User: The target is a helix-turn-helix domain-containing protein from Arcobacteraceae: MNEQLIDKYLSDINELGFEKTLTLDSHDVAKIFRVETRTIVNWAKENIGPKCKKIGKSYLYTKRDVAQFLAQN

The starting antibody Fv is: VH: QVQLVQSGAEVKKPGSSVKVSCKASGGTSSLPAMHWVRQAPGQGLEYLGYIQPVLGRTNYNEKFKGRVTITADKSTSTAYMELSSLRSEDTAVYYCARLNLSGRYDGLEYWGQGTMVTVSS VL: DVVMTQSPLSLPVTLGQPASISCRSSQSLVDDHGVNELYWFQQRPGQSPRRLIYKASNRDSGVPDRFSGSGSGTDFTLKISRVEAEDVGVYYCMQDYRAPLTFGQGTKLEIK

Where do they meet?

Model: The heavy chain covers a hydrophobic patch around target Leu16, Ile32 and Leu70, while the light chain meets His27, Lys31 and Arg34. Antibody residues carry H: or L:, target residues have no prefix, and numbering is sequential along each chain. Every structure and effect on binding here is computed, not measured.

User: What does the first trial, H:Tyr105Trp/L:Arg98Ala, do?

Model: H:Tyr105 touches Lys20 and shares a backbone hydrogen bond with Gly17; L:Arg98 has no stable contact. The pair is about level by the score, so the start remains the incumbent, the best design so far. Tryptophan lies against Lys20 and Thr21 without that bond, perhaps an even trade.

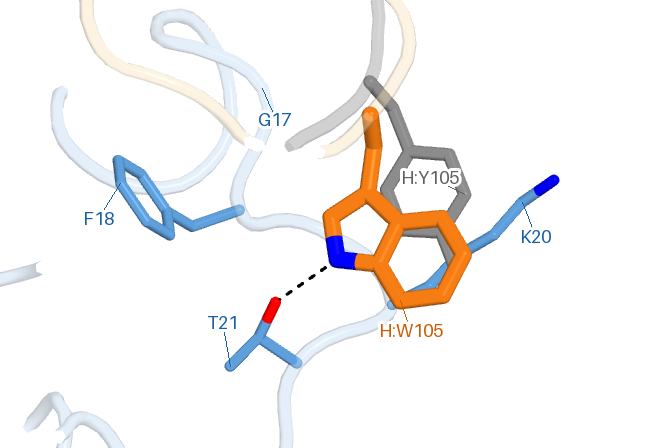
H:Tyr105Trp near Gly17, Lys20 and Thr21, with the old side chain gray, the new orange and target residues blue. These views use one predicted model apiece and draw its polar contacts as dashes; the discussion ignores those that don't recur across predictions.

User: And H:Leu101Gly?

Model: This CDR-H3 leucine only grazes Lys31 and Arg34. The variant is more likely to bind, by the model, and becomes the incumbent. Glycine has no lasting contact, H:Asn100 leaves Leu16, and L:Asp96 loses its salt bridge to Lys31, so contacts do not explain the gain.

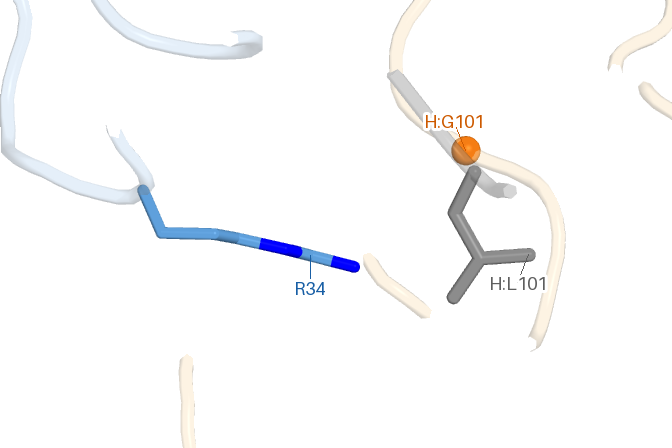
H:Leu101Gly beside Arg34.

User: What about H:Gly103Trp?

Model: The glycine hydrogen-bonds to Leu16, backbone to backbone. The swap is inferior by the score. Tryptophan just brushes His27 and Asp28, the antibody shifts, and H:Ser30 and H:Tyr105 lose backbone bonds. The loop probably lacks room for the ring.

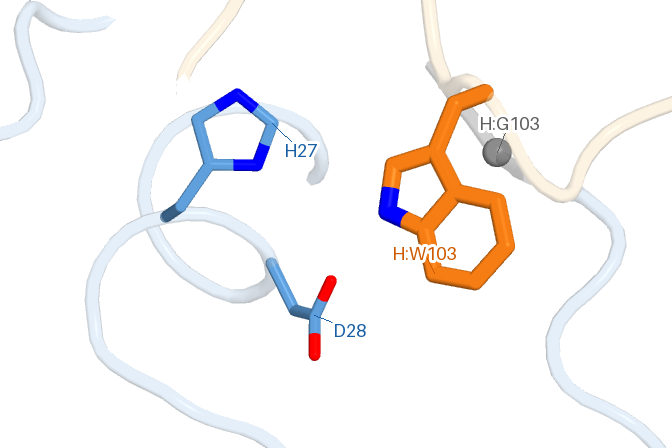
H:Gly103Trp near His27 and Asp28, with the old binder overlaid on the new pose.

User: How does H:Arg57Ile fare?

Model: This CDR-H2 arginine rests on Val35. Isoleucine is superior by the score and is carried forward. It touches the same valine, whose nonpolar surface plausibly prefers a compact hydrocarbon to a long, charged neighbor.

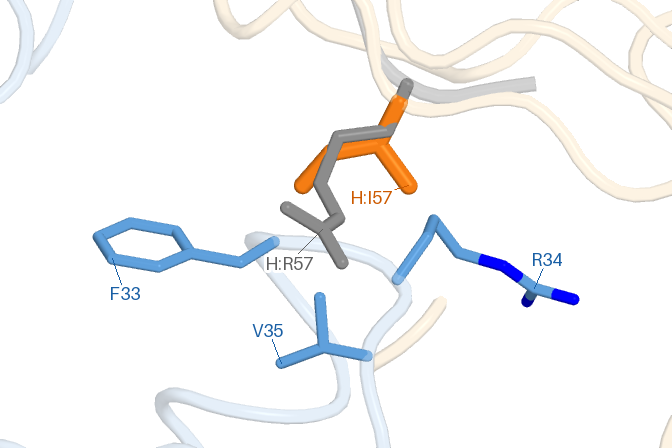
H:Arg57Ile with Phe33, Arg34 and Val35.

User: And H:Gln52Asp, in the same loop?

Model: The glutamine hydrogen-bonds to the Ile32 backbone and lies against Phe33 and Arg34. With aspartate, the antibody is far less likely to bind, by the model. No reliable pose emerges, but aspartate is shorter and cannot donate a hydrogen bond, which may matter.

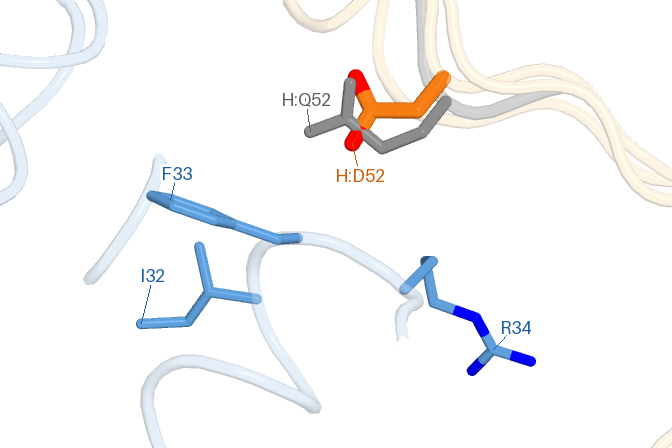
H:Gln52Asp overlaid on the earlier design's pose, near Ile32, Phe33 and Arg34.

User: What if it is H:Gln52Tyr?

Model: The same glutamine contacts are at stake. Tyrosine is far inferior by the score, again without a trustworthy pose. Together, these swaps suggest that the site needs both glutamine's size and its amide.

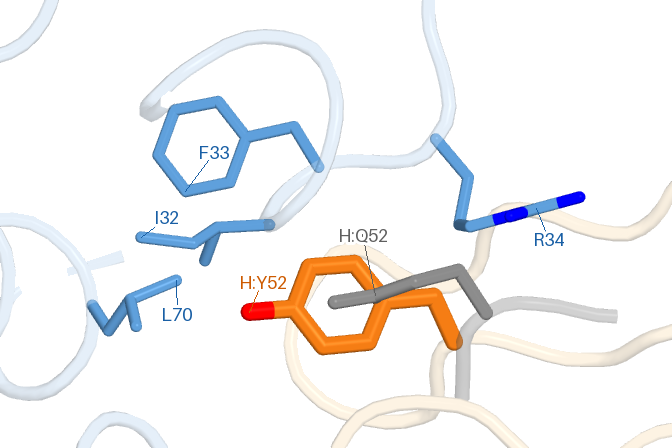
H:Gln52Tyr with Ile32, Phe33, Arg34 and Leu70.

User: What comes of H:Leu99Asp/H:Gly107Ala?

Model: In CDR-H3, H:Leu99 has no steady partner, and H:Gly107 skims Glu15, Leu16 and Gly17. By the model, this variant is far more likely to bind, and it becomes the incumbent. Aspartate forms a salt bridge with Arg34, which alanine brushes. H:Tyr105 gains contact with Lys31 and L:Asp31 a hydrogen bond to His27, while heavy-chain bonds to Asp12, Glu15 and Leu16 disappear. Charge pairing is a plausible cause, but neither swap is tested alone.

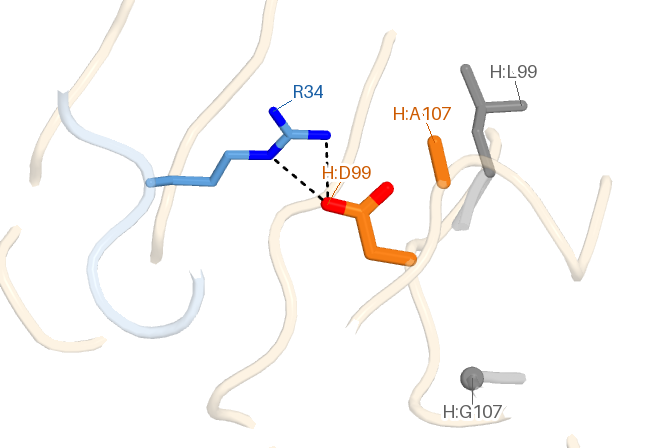
H:Leu99Asp/H:Gly107Ala around Arg34, with the old binder overlaid on the new pose.

User: And H:Pro32Trp/L:Glu37Asp?

Model: H:Pro32 sits on Leu16, and L:Glu37 forms a salt bridge with Lys31. The result is inferior by the score. Tryptophan touches Glu15 and Leu16, and aspartate keeps the bridge, so the contacts offer no clear explanation.

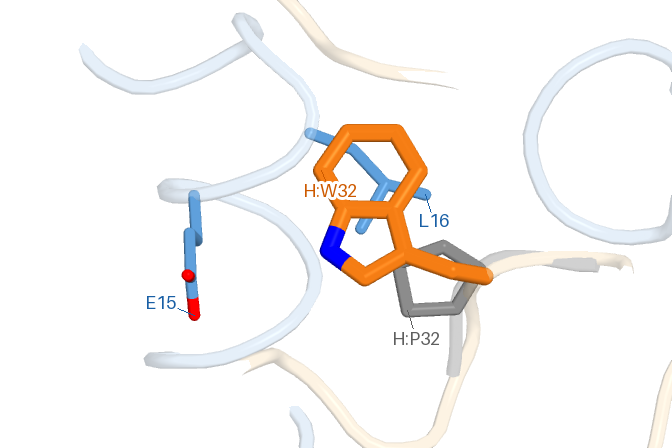
H:Pro32Trp beside Glu15 and Leu16.

User: How about H:Arg104Lys/L:Asp96Tyr?

Model: H:Arg104 leans on Phe18 and pairs with Asp28, while L:Asp96 pairs with Arg34. This design is far less likely to bind, by the model. Lysine merely grazes Leu16, tyrosine lies against Arg34, and L:Arg98 comes near the similarly charged Arg38. Losing both salt bridges probably hurts, though their shares are unknown.

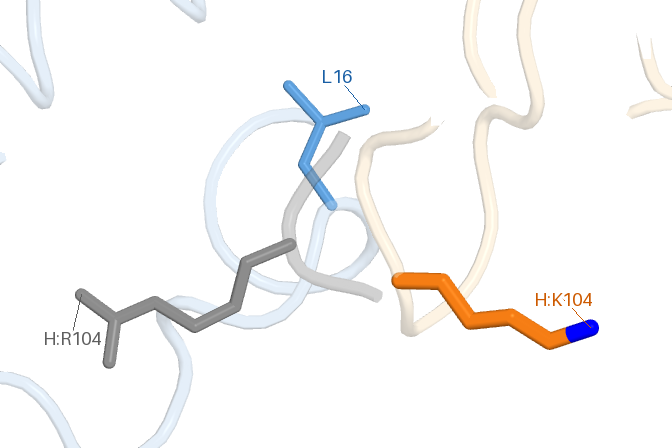
H:Arg104Lys near Leu16, with the old binder overlaid on the new pose.

User: What does L:Asp31His do?

Model: This CDR-L1 aspartate hydrogen-bonds to His27. The score is essentially unchanged, and the incumbent stays. Histidine keeps the bond and adds packing against His27, perhaps offsetting the contact that L:Asp32 loses there.

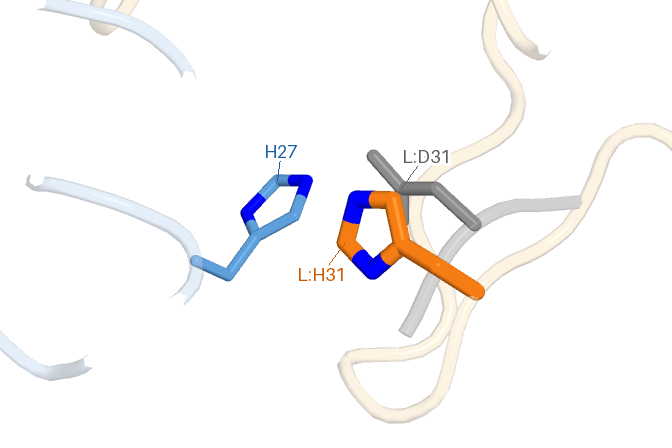
L:Asp31His beside His27.

User: And H:Gly101Leu/L:His33Asn?

Model: H:Gly101 now skims Glu15, Leu16 and Gly17; L:His33 rests on His27 and hydrogen-bonds to it and Asp25. By the score, the pair is inferior. The restored leucine meets Leu16 and H:Tyr105 bonds to Asp28, but asparagine hardly reaches His27, and L:Asp32 loses it. The looser hold on His27 may contribute, as may leucine, which ranks below glycine in the earlier trial.

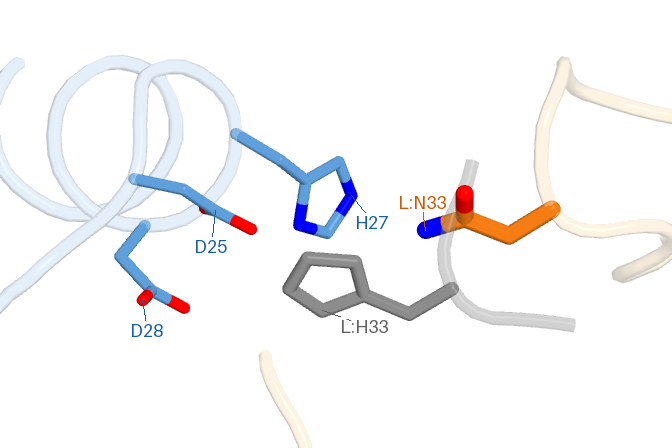
L:His33Asn with Asp25, His27 and Asp28.

User: What about L:Asp32Gln?

Model: The aspartate lies against His27. Glutamine makes the antibody less likely to bind, by the model. It still touches His27, so the contacts leave the drop unexplained.

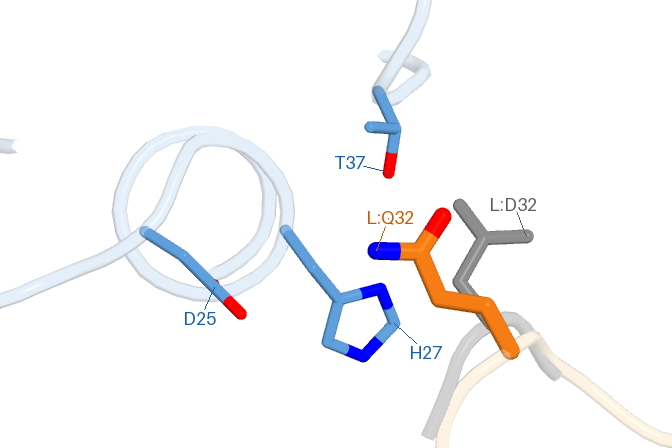
L:Asp32Gln near Asp25, His27 and Thr37.

User: How does H:Arg104Ser/L:Glu37Arg compare?

Model: The old residues form salt bridges with Asp28 and Lys31 respectively, and H:Arg104 also touches Phe18. The variant is far inferior by the score. Serine only brushes Leu16, and the new arginine sits near Arg34. Lost bridges and repulsion between positive charges could both contribute.

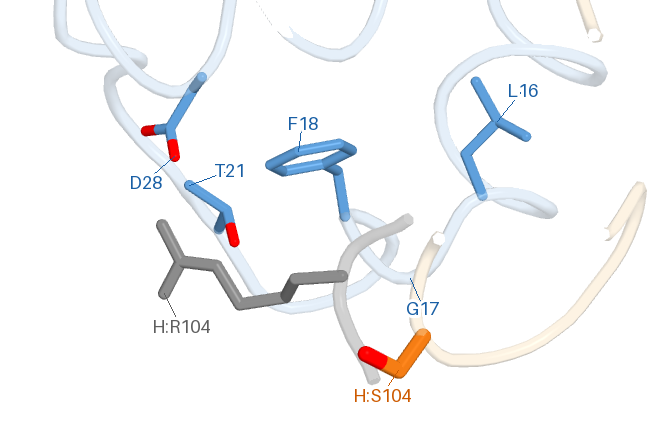
H:Arg104Ser with Leu16, Phe18 and Asp28.

User: And H:Leu31Tyr?

Model: This CDR-H1 leucine nestles among Asp12, Ile13, Leu16, Ile32 and Leu70. By the model, the tyrosine variant is far less likely to bind. It keeps Ile32 and Leu70, reaches Tyr9 and bonds to the Ile32 backbone, but H:Gln52 loses its own bond there, and H:Ser29 and H:Ser30 lose Asp12 and Lys8. The ring seems too large for the leucine's pocket.

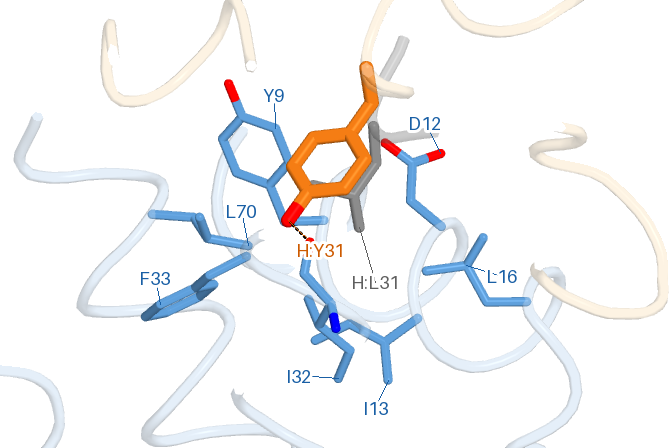
H:Leu31Tyr among Tyr9, Ile13, Leu16, Ile32 and Leu70.

User: What happens with H:Leu55Phe?

Model: This CDR-H2 leucine contacts Phe33, Leu70 and Asn73. Phenylalanine is far inferior by the score. It trades Leu70 for Phe69, and H:Ser29 leaves Asp12. Shape apparently matters here as well as hydrophobicity.

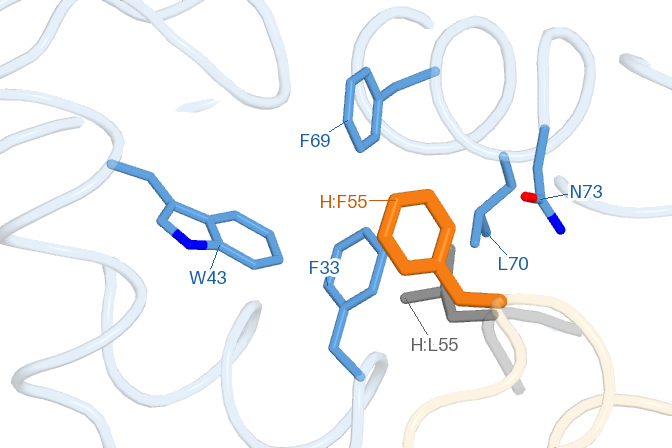
H:Leu55Phe with Phe33, Phe69, Leu70 and Asn73.

User: And H:Tyr50Thr/L:Asp96Asn?

Model: Both hold Arg34, the tyrosine through packing and a hydrogen bond to its backbone, the aspartate through a salt bridge. The variant is far less likely to bind, by the model. Neither replacement keeps a stable contact. Releasing Arg34 probably outweighs new contacts elsewhere, including a bridge from L:Asp31 to Lys31.

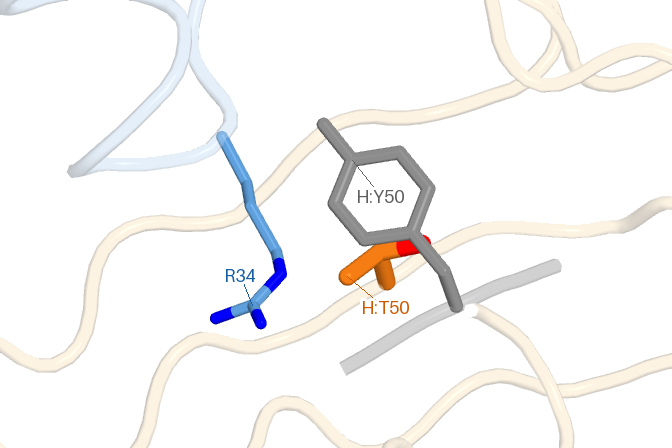
H:Tyr50Thr beside Arg34.

User: Which design is best overall?

Model: The incumbent, H:Arg57Ile/H:Leu99Asp/H:Leu101Gly/H:Gly107Ala, is far superior to the start by the score and has a confidently predicted interface. Its sequence is: VH: QVQLVQSGAEVKKPGSSVKVSCKASGGTSSLPAMHWVRQAPGQGLEYLGYIQPVLGITNYNEKFKGRVTITADKSTSTAYMELSSLRSEDTAVYYCARDNGSGRYDALEYWGQGTMVTVSS VL: DVVMTQSPLSLPVTLGQPASISCRSSQSLVDDHGVNELYWFQQRPGQSPRRLIYKASNRDSGVPDRFSGSGSGTDFTLKISRVEAEDVGVYYCMQDYRAPLTFGQGTKLEIK

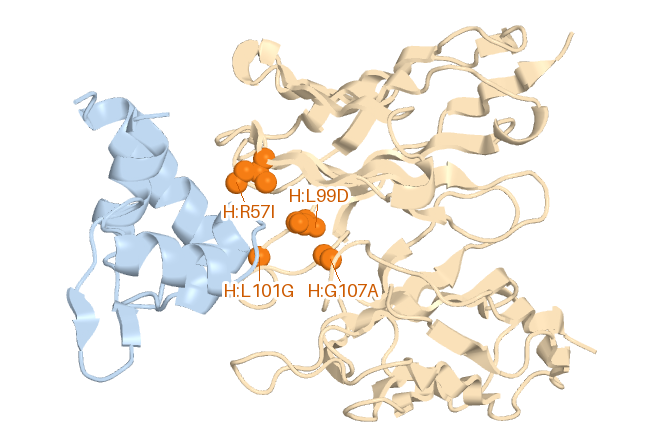
The whole complex, with the target pale blue, the antibody pale orange and side chains that differ from the start as orange spheres.

User: What does this target want from a binder?

Model: The predictions favor aliphatic side chains on its hydrophobic surface: H:Leu31 by Ile13 and Ile32, H:Leu55 by Phe33 and Leu70, and H:Ile57 on Val35, with the H:Gln52 amide bonding to the Ile32 backbone. They also favor opposite charges: H:Asp99 and L:Asp96 at Arg34, supported by H:Tyr50, then L:Glu37 at Lys31 and H:Arg104 at Asp28. Evidence for that group, and for L:His33 at Asp25 and His27, comes from paired swaps.

Glycine at H:101 and aspartate at L:32 are preferred for less clear reasons. The predictions argue against aromatic bulk at H:31, H:52, H:55 and H:103, against breaking the incumbent's salt bridges, and against positive charge beside Arg34.